# Mutating a nanobody against Gar1

The target was the H/ACA RNA-protein complex protein Gar1 from a Thermoproteota archaeon.

Target sequence: MKLIGVVSHISKSKKIIVKAENIPKLNSETFTEEKEPIGIVIDIMGPVNNPYISIKPFIKENLERFLNKKVYVK

Starting nanobody, numbered sequentially rather than by an antibody scheme: QVQLQESGGGLVQPGGSLRLSCAASGSGGDFIYQGWYRQAPGKQRELVAAIFYGGFTTYADSVKGRFTISRDNAKNTVYLQMNSLKPEDTAVYYCTAFDASEFKLYWGQGTQVTVSS

Folding the sequences together gives this model.
Amino acid sequence: MKLIGVVSHISKSKKIIVKAENIPKLNSETFTEEKEPIGIVIDIMGPVNNPYISIKPFIKENLERFLNKKVYVK
Amino acid sequence: QVQLQESGGGLVQPGGSLRLSCAASGSGGDFIYQGWYRQAPGKQRELVAAIFYGGFTTYADSVKGRFTISRDNAKNTVYLQMNSLKPEDTAVYYCTAFDASEFKLYWGQGTQVTVSS
Repeated sequence: MKLIGVVSHISKSKKIIVKAENIPKLNSETFTEEKEPIGIVIDIMGPVNNPYISIKPFIKENLERFLNKKVYVK
Repeated sequence: QVQLQESGGGLVQPGGSLRLSCAASGSGGDFIYQGWYRQAPGKQRELVAAIFYGGFTTYADSVKGRFTISRDNAKNTVYLQMNSLKPEDTAVYYCTAFDASEFKLYWGQGTQVTVSS
């Protein structure tokens, strides 16, 4: 699995926001380092030199458990 | 709507085996993944295993090598073969399925697994 970044925060609309290290394809499935499914990449945002990835989570409860976790695609 | 029906839980001695089943019914059917989570008393719900549409599987480190997730597409059923069971595996096990067309996660009602001498 390839690292795409680290979870920065949870948005007001309950999206998981990742500070990007590598830009994934839209609609990619995402995973924690522990291989738990997180959600689907729905947007790439922010300035060219500081991009962020927006993930729509599969499970909407307790999203704070993802804060500061590394995020991967397969 | 998708309905998930779990079976196969119960009481087993340490070192024993159980096979959990999760039958899916309804008009869904394009699942991105199906899987199993578990929750022990006083703990957060945690991933056990998942199987994705293309056959990719993932396992929690605590069950790797002991548990196997599989799918029978003809029966629309996902299985969890649980071998070498430990007291630490005692939990309620929940089946899940994620429907891509609705972007919706379905949960089963849970089945109790108790590993005790």

All structures and effects on binding were computed, not measured.

## Side chains of CDR2 and CDR3

The first variant combined Phe52→Met in the nanobody's CDR2 with Phe103→Asn in CDR3. Phe52 had rested against Gar1's Glu29, Phe31 and Pro37, and Phe103 against its Ile40 and Lys56. The pair was predicted to bind worse, so the starting sequence remained the working design. No reliable bound structure emerged. Removing both rings probably cost nonpolar packing, but the loss could not be assigned to either mutation.

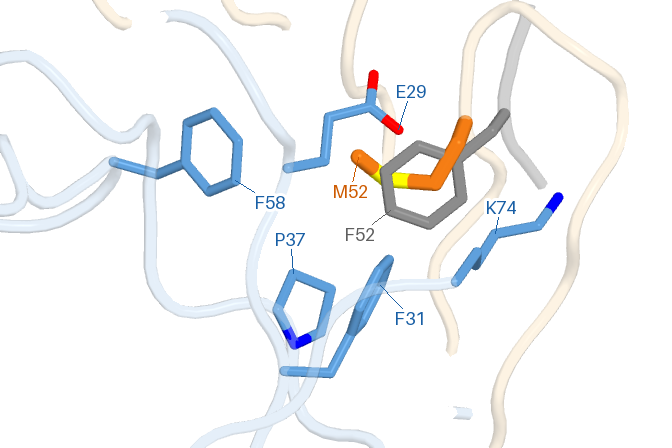
Phe52→Met, with the old side chain in gray, the new one in orange, and Gar1's Glu29, Phe31, Pro37, Phe58 and Lys74 in blue. Here and below, any dashes link polar atoms that lie close in one sampled model; a bond that most other predictions lack is treated as absent in the text.

Phe52→Pro changed only the ring beside Gar1's Glu29, Phe31 and Pro37. This variant was also predicted to bind worse and was dropped. Its placement on the target was uncertain, though proline's short reach and constrained backbone could both have suited the site poorly.

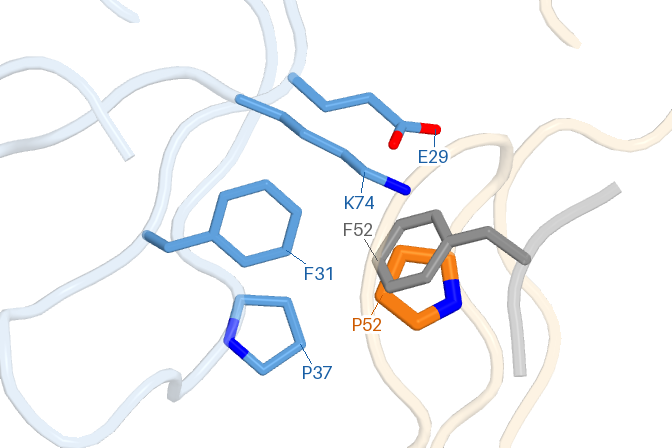
Phe52→Pro beside Gar1's Glu29, Phe31, Pro37 and Lys74.

Ala100→Arg altered a CDR3 residue that had no consistent contact with Gar1. The variant was predicted to bind far better and became the working design. Arginine found no consistent partner either, so the contacts did not explain the gain. An effect on loop shape or overall charge was possible.

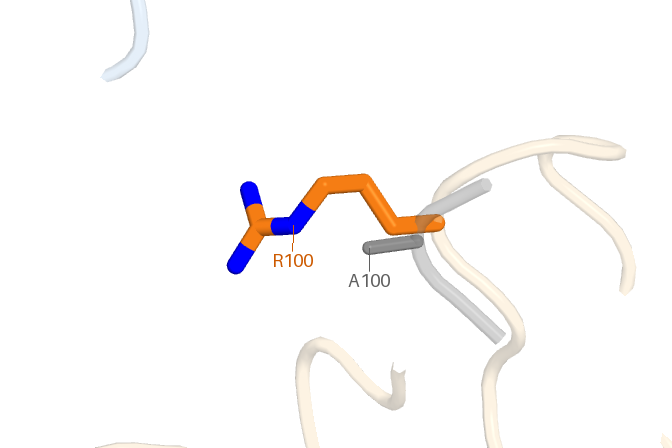
Ala100→Arg, with no Gar1 residue near enough to be drawn.

Next, Phe98→Val and Phe103→Lys were made together in CDR3, where Phe98 had touched Gar1's Phe58, and Phe103 its Ile40 and Lys56. Predicted binding was far worse, and neither mutation was kept. The nanobody sat differently, with Val98 making no lasting contact and Lys103 touching only Gar1's Ile40. Lost aromatic surface, or a positive charge introduced near the target's Lys56, may have been responsible.

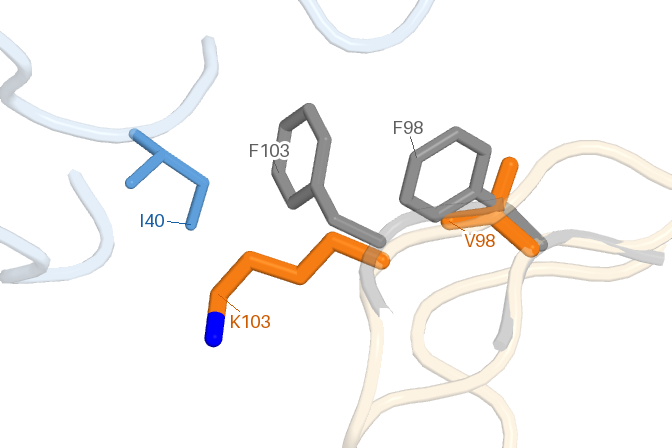
Phe98→Val and Phe103→Lys with Gar1's Ile40, the old binder superimposed on the new pose.

## CDR2 and the surface around Gar1's Pro37

Thr58→Ala changed a CDR2 residue that lay against Gar1's Phe31 and hydrogen-bonded to the backbone of its Lys35. The variant was predicted to bind far worse, so threonine stayed. The complex could not be modelled with confidence. Alanine lacks threonine's hydroxyl and branching methyl, and probably offered too little to this surface.

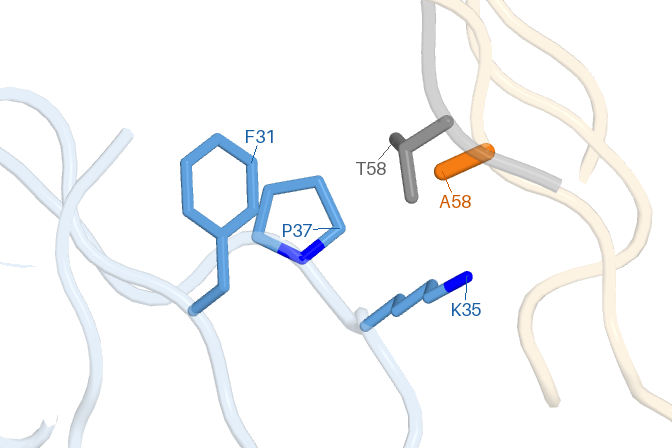
Thr58→Ala near Gar1's Phe31, Lys35 and Pro37.

Thr58→Ser put another hydroxyl-bearing residue at the same contact with Gar1's Phe31 and Lys35. It too was predicted to bind far worse and was discarded. There was no trustworthy structure to inspect, but a hydroxyl alone was apparently insufficient. Threonine's methyl may have supplied packing or held the side chain in a useful orientation.

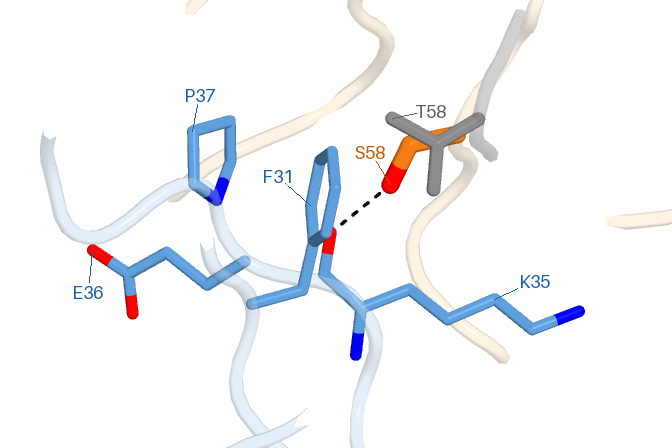
Thr58→Ser near Gar1's Phe31, Lys35, Glu36 and Pro37.

Ala50→Gly removed a CDR2 methyl group that only grazed Gar1's Pro37. The prediction was for far worse binding, and alanine was retained. No dependable binding mode was found, and so light a contact hardly explained the loss. Glycine's flexibility may have loosened the strand leading into CDR2.

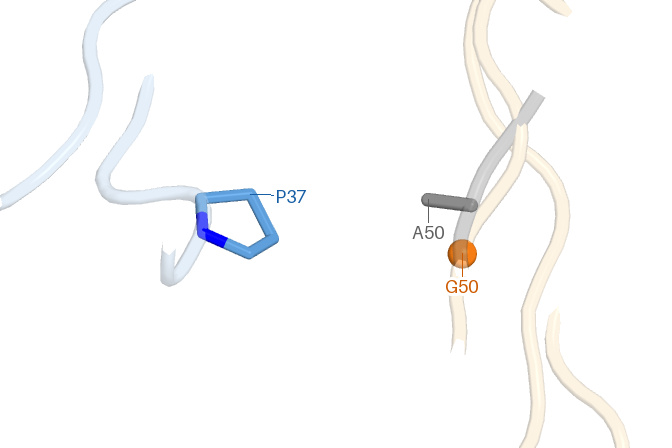
Ala50→Gly next to Gar1's Pro37.

Thr58→Phe placed a ring where the nanobody's threonine had met Gar1's Phe31 and the Lys35 backbone. This variant was predicted to bind about as well as the working design and was not adopted. The ring lay along Gar1's Lys35, Glu36 and Pro37. Elsewhere, the nanobody's Ile32 reached target Glu29, its Gln44 hydrogen-bonded to target Asn62, and its Arg45 formed a salt bridge with target Glu61. In exchange, Gar1's Glu36 lost its hydrogen bond to nanobody Tyr37 and its packing with Leu47, while Gar1's Lys35 lost its salt bridge to nanobody Asp61. These changes seemed to cancel, with the ring supplying packing that alanine and serine could not.

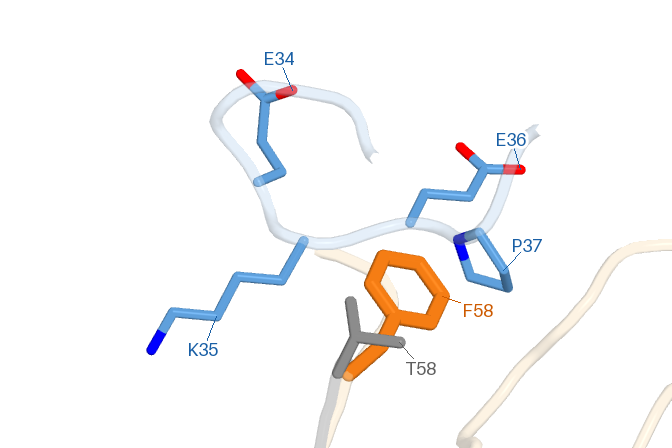
Thr58→Phe with Gar1's Glu34, Lys35, Glu36 and Pro37, the old binder superimposed on the new pose.

## The patches at Gar1's Phe31, Ile40 and Ile59

Phe52→Met was then paired with Leu105→Pro in CDR3. Phe52 had covered Gar1's Glu29, Phe31 and Pro37, while Leu105 had leaned on its Ile59. Predicted binding was essentially unchanged, and the working design stood. Met52 still touched the target's Glu29 and Phe31, and Pro105 just brushed its Phe58. The nanobody's Ala50, Thr58 and Phe103 gained packing against Gar1's Pro37, Lys35 and Pro57, respectively. Nonpolar methionine may have been a passable substitute, or one mutation may have offset the other.

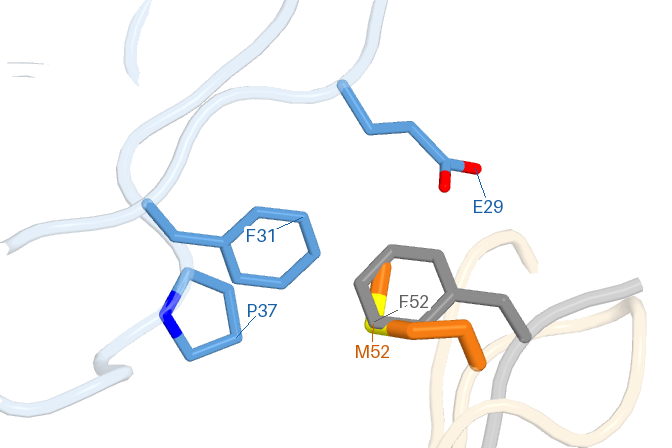
Phe52→Met among Gar1's Glu29, Phe31 and Pro37.

Phe52→Tyr added a hydroxyl to the ring facing Gar1's Glu29, Phe31 and Pro37. The variant was predicted to bind far worse and was set aside. It could not be placed reliably on Gar1. The hydroxyl may have crowded the site or been buried without a hydrogen-bond partner, which is costly because a polar group must first give up its water.

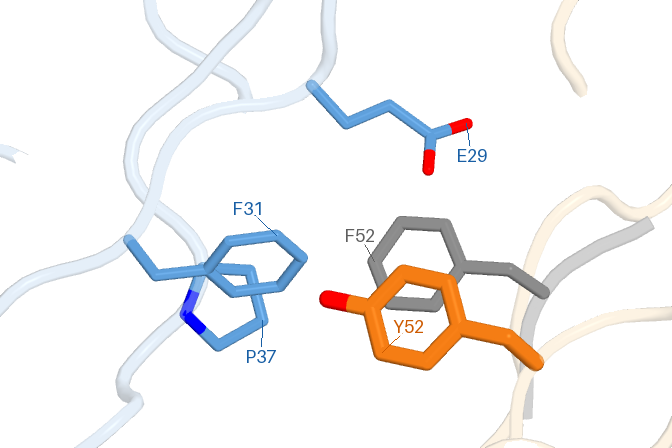
Phe52→Tyr among Gar1's Glu29, Phe31 and Pro37.

Leu105→Tyr enlarged the CDR3 side chain resting on Gar1's Ile59. Far worse binding was predicted, and the mutation was not kept. The bound arrangement was unclear, but a plausible reading was that this position had no room for a large, rigid ring.

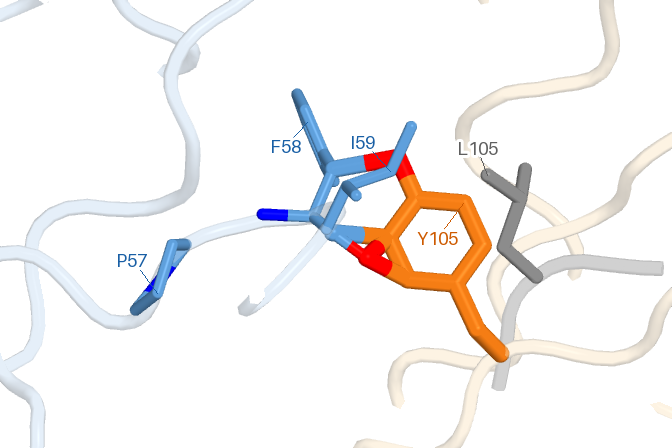
Leu105→Tyr beside Gar1's Pro57, Phe58 and Ile59.

Phe103→Ile exchanged the ring on Gar1's Ile40 and Lys56 for a branched aliphatic side chain. This variant was predicted to bind far worse and was also dropped. Although it gave no convincing complex, the result suggested that hydrophobicity alone was not enough. A broad ring can cover both an isoleucine and the hydrocarbon stem of a lysine, a span that the shorter residue probably missed.

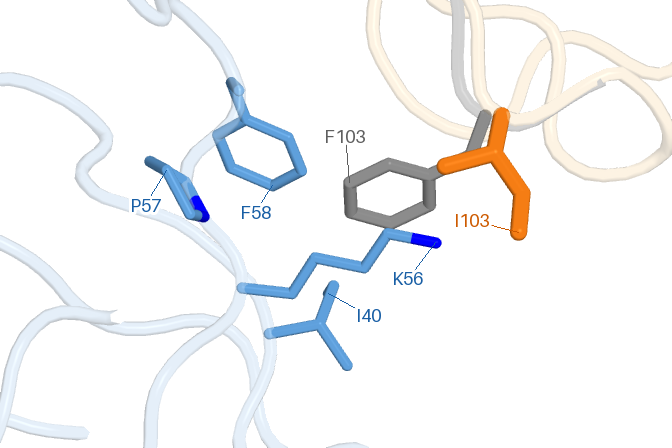
Phe103→Ile with Gar1's Ile40, Lys56, Pro57 and Phe58, the variant superimposed on the earlier design's pose.

## The loops around Gar1's Phe58

Ile32→Val shortened a CDR1 residue that, in the working design, touched Gar1's Ile40 and Phe58. The variant was predicted to bind worse, so isoleucine stayed. Valine kept the target's Phe58 but met Glu29 in place of Ile40, probably a poorer partner for a nonpolar side chain.

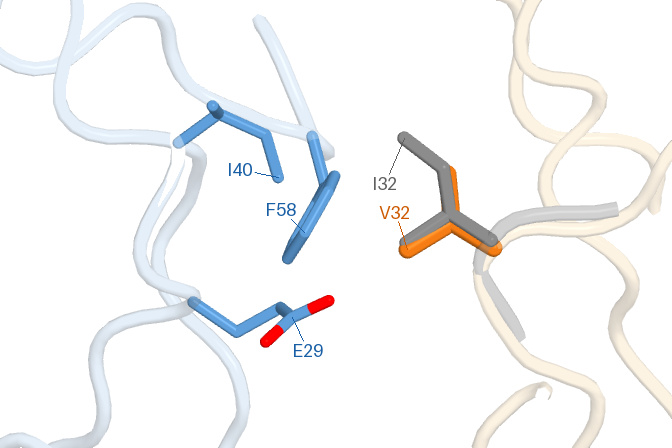
Ile32→Val near Gar1's Glu29, Ile40 and Phe58.

Leu105→Ala trimmed the CDR3 side chain lying against Gar1's Ile59. It was predicted to bind better and joined Arg100 in the working design. Alanine only skimmed the target's Phe58, but nanobody Leu47 gained contact with target Lys35, and nanobody Phe103 with target Pro57. Less bulk may have let the surfaces settle together, consistent with the loss from tyrosine and the tolerance of proline in a double mutant.

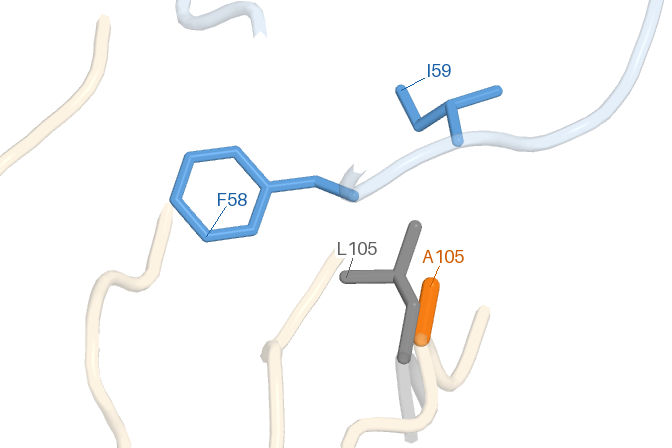
Leu105→Ala beside Gar1's Phe58 and Ile59.

Tyr33→Phe took the hydroxyl off a CDR1 ring in contact with Gar1's Pro37 and Phe58. Better binding was predicted, and the mutation was carried forward. The ring kept the same partners, so no new contact accounted for the gain. Both partners are nonpolar and presumably favored a ring with no polar group to bury.

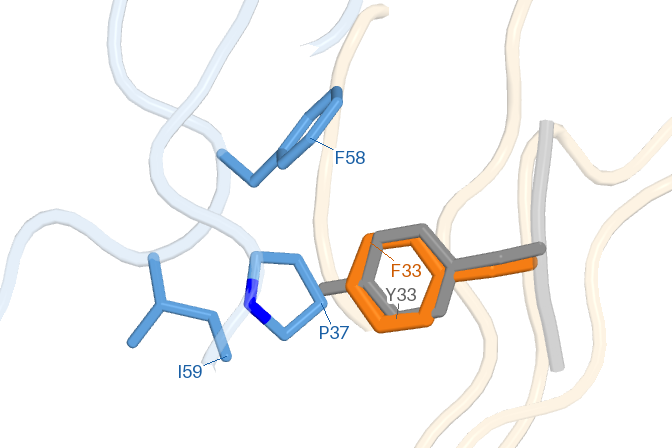
Tyr33→Phe with Gar1's Pro37, Phe58 and Ile59.

Ile32→Tyr replaced a CDR1 side chain that by then touched only Gar1's Phe58. The variant was predicted to bind worse and was not kept. Tyrosine reached the target's Glu29 and Ile40 as well as Phe58, so wider contact did not mean better predicted binding. Together with the valine result, this suggested that isoleucine's particular size and shape suited the position.

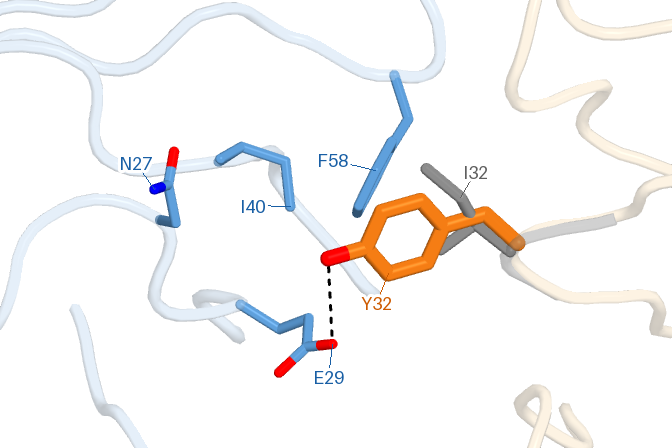
Ile32→Tyr with Gar1's Asn27, Glu29, Ile40 and Phe58.

Tyr53→Asn in CDR2 was combined with Phe103→Trp in CDR3. Tyr53 had no persistent target contact, whereas Phe103 lay across Gar1's Ile40, Lys56, Pro57 and Phe58. The pair was predicted to bind better, and both entered the working design. Asn53 likewise had no regular partner. Trp103 packed against the target's Ile40, Lys56 and Phe58 and hydrogen-bonded to the backbone of its Pro57. Tryptophan's broad ring and NH donor offered a plausible explanation, but neither mutation was tested alone.

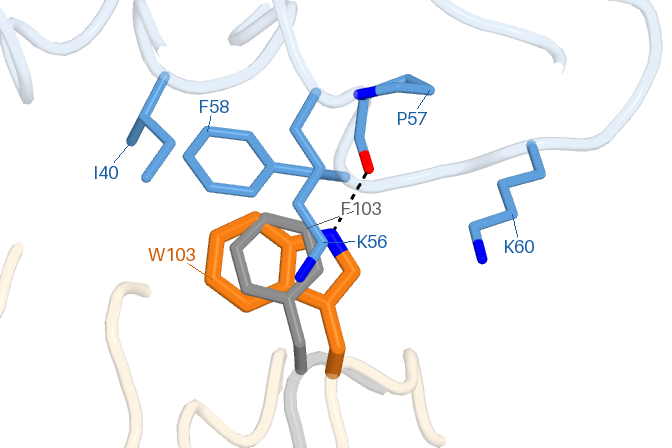
Phe103→Trp with Gar1's Ile40, Lys56, Pro57, Phe58 and Lys60.

## The whole interface

The best design overall carried Tyr33→Phe, Tyr53→Asn, Ala100→Arg, Phe103→Trp and Leu105→Ala. It was predicted to bind far better than the starting nanobody, and its interface was modelled with confidence.

Final sequence: QVQLQESGGGLVQPGGSLRLSCAASGSGGDFIFQGWYRQAPGKQRELVAAIFNGGFTTYADSVKGRFTISRDNAKNTVYLQMNSLKPEDTAVYYCTAFDRSEWKAYWGQGTQVTVSS

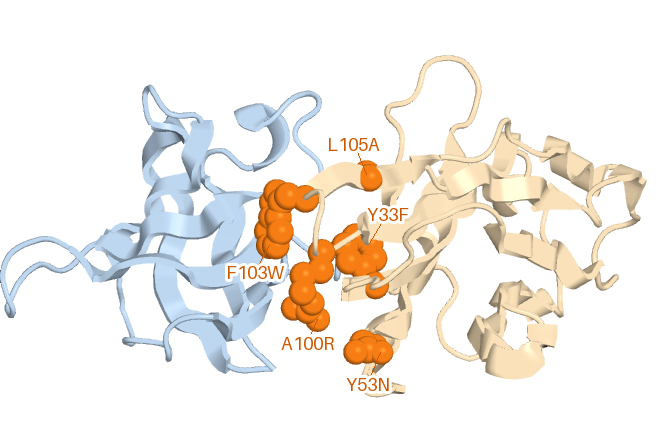
The final complex, with Gar1 in pale blue, the nanobody in pale orange, and side chains that differ from the start as orange spheres.

The predictions favored close nonpolar packing around Gar1's Phe58, supplied by the nanobody's Ile32, Phe33, Phe98 and an aromatic residue at 103, where tryptophan also reached the target backbone. On the patch formed by Gar1's Phe31 and Pro37, they favored hydroxyl-free rings at nanobody positions 33 and 52, supported by Phe56 and Thr58. Nanobody position 58 seemed to need more bulk than serine, with threonine and phenylalanine faring alike. Alanine was preferred at 105, as was arginine at 100 despite its lack of a steady partner.

The framework also contributed modelled contacts, though none was tested by mutation. Its Tyr37 and Trp107 covered Gar1's Ile59, Tyr37 hydrogen-bonded to Gar1's Glu36, and Leu47 lay along the target from Lys35 to Pro37. The nanobody's Arg45 and Asp61 formed salt bridges with Gar1's Glu61 and Lys35, respectively.

In the binder, the predictions argued against tyrosine at 32, 52 or 105, valine at 32, glycine at 50, proline at 52, alanine or serine at 58, and giving up the aromatic ring at 103.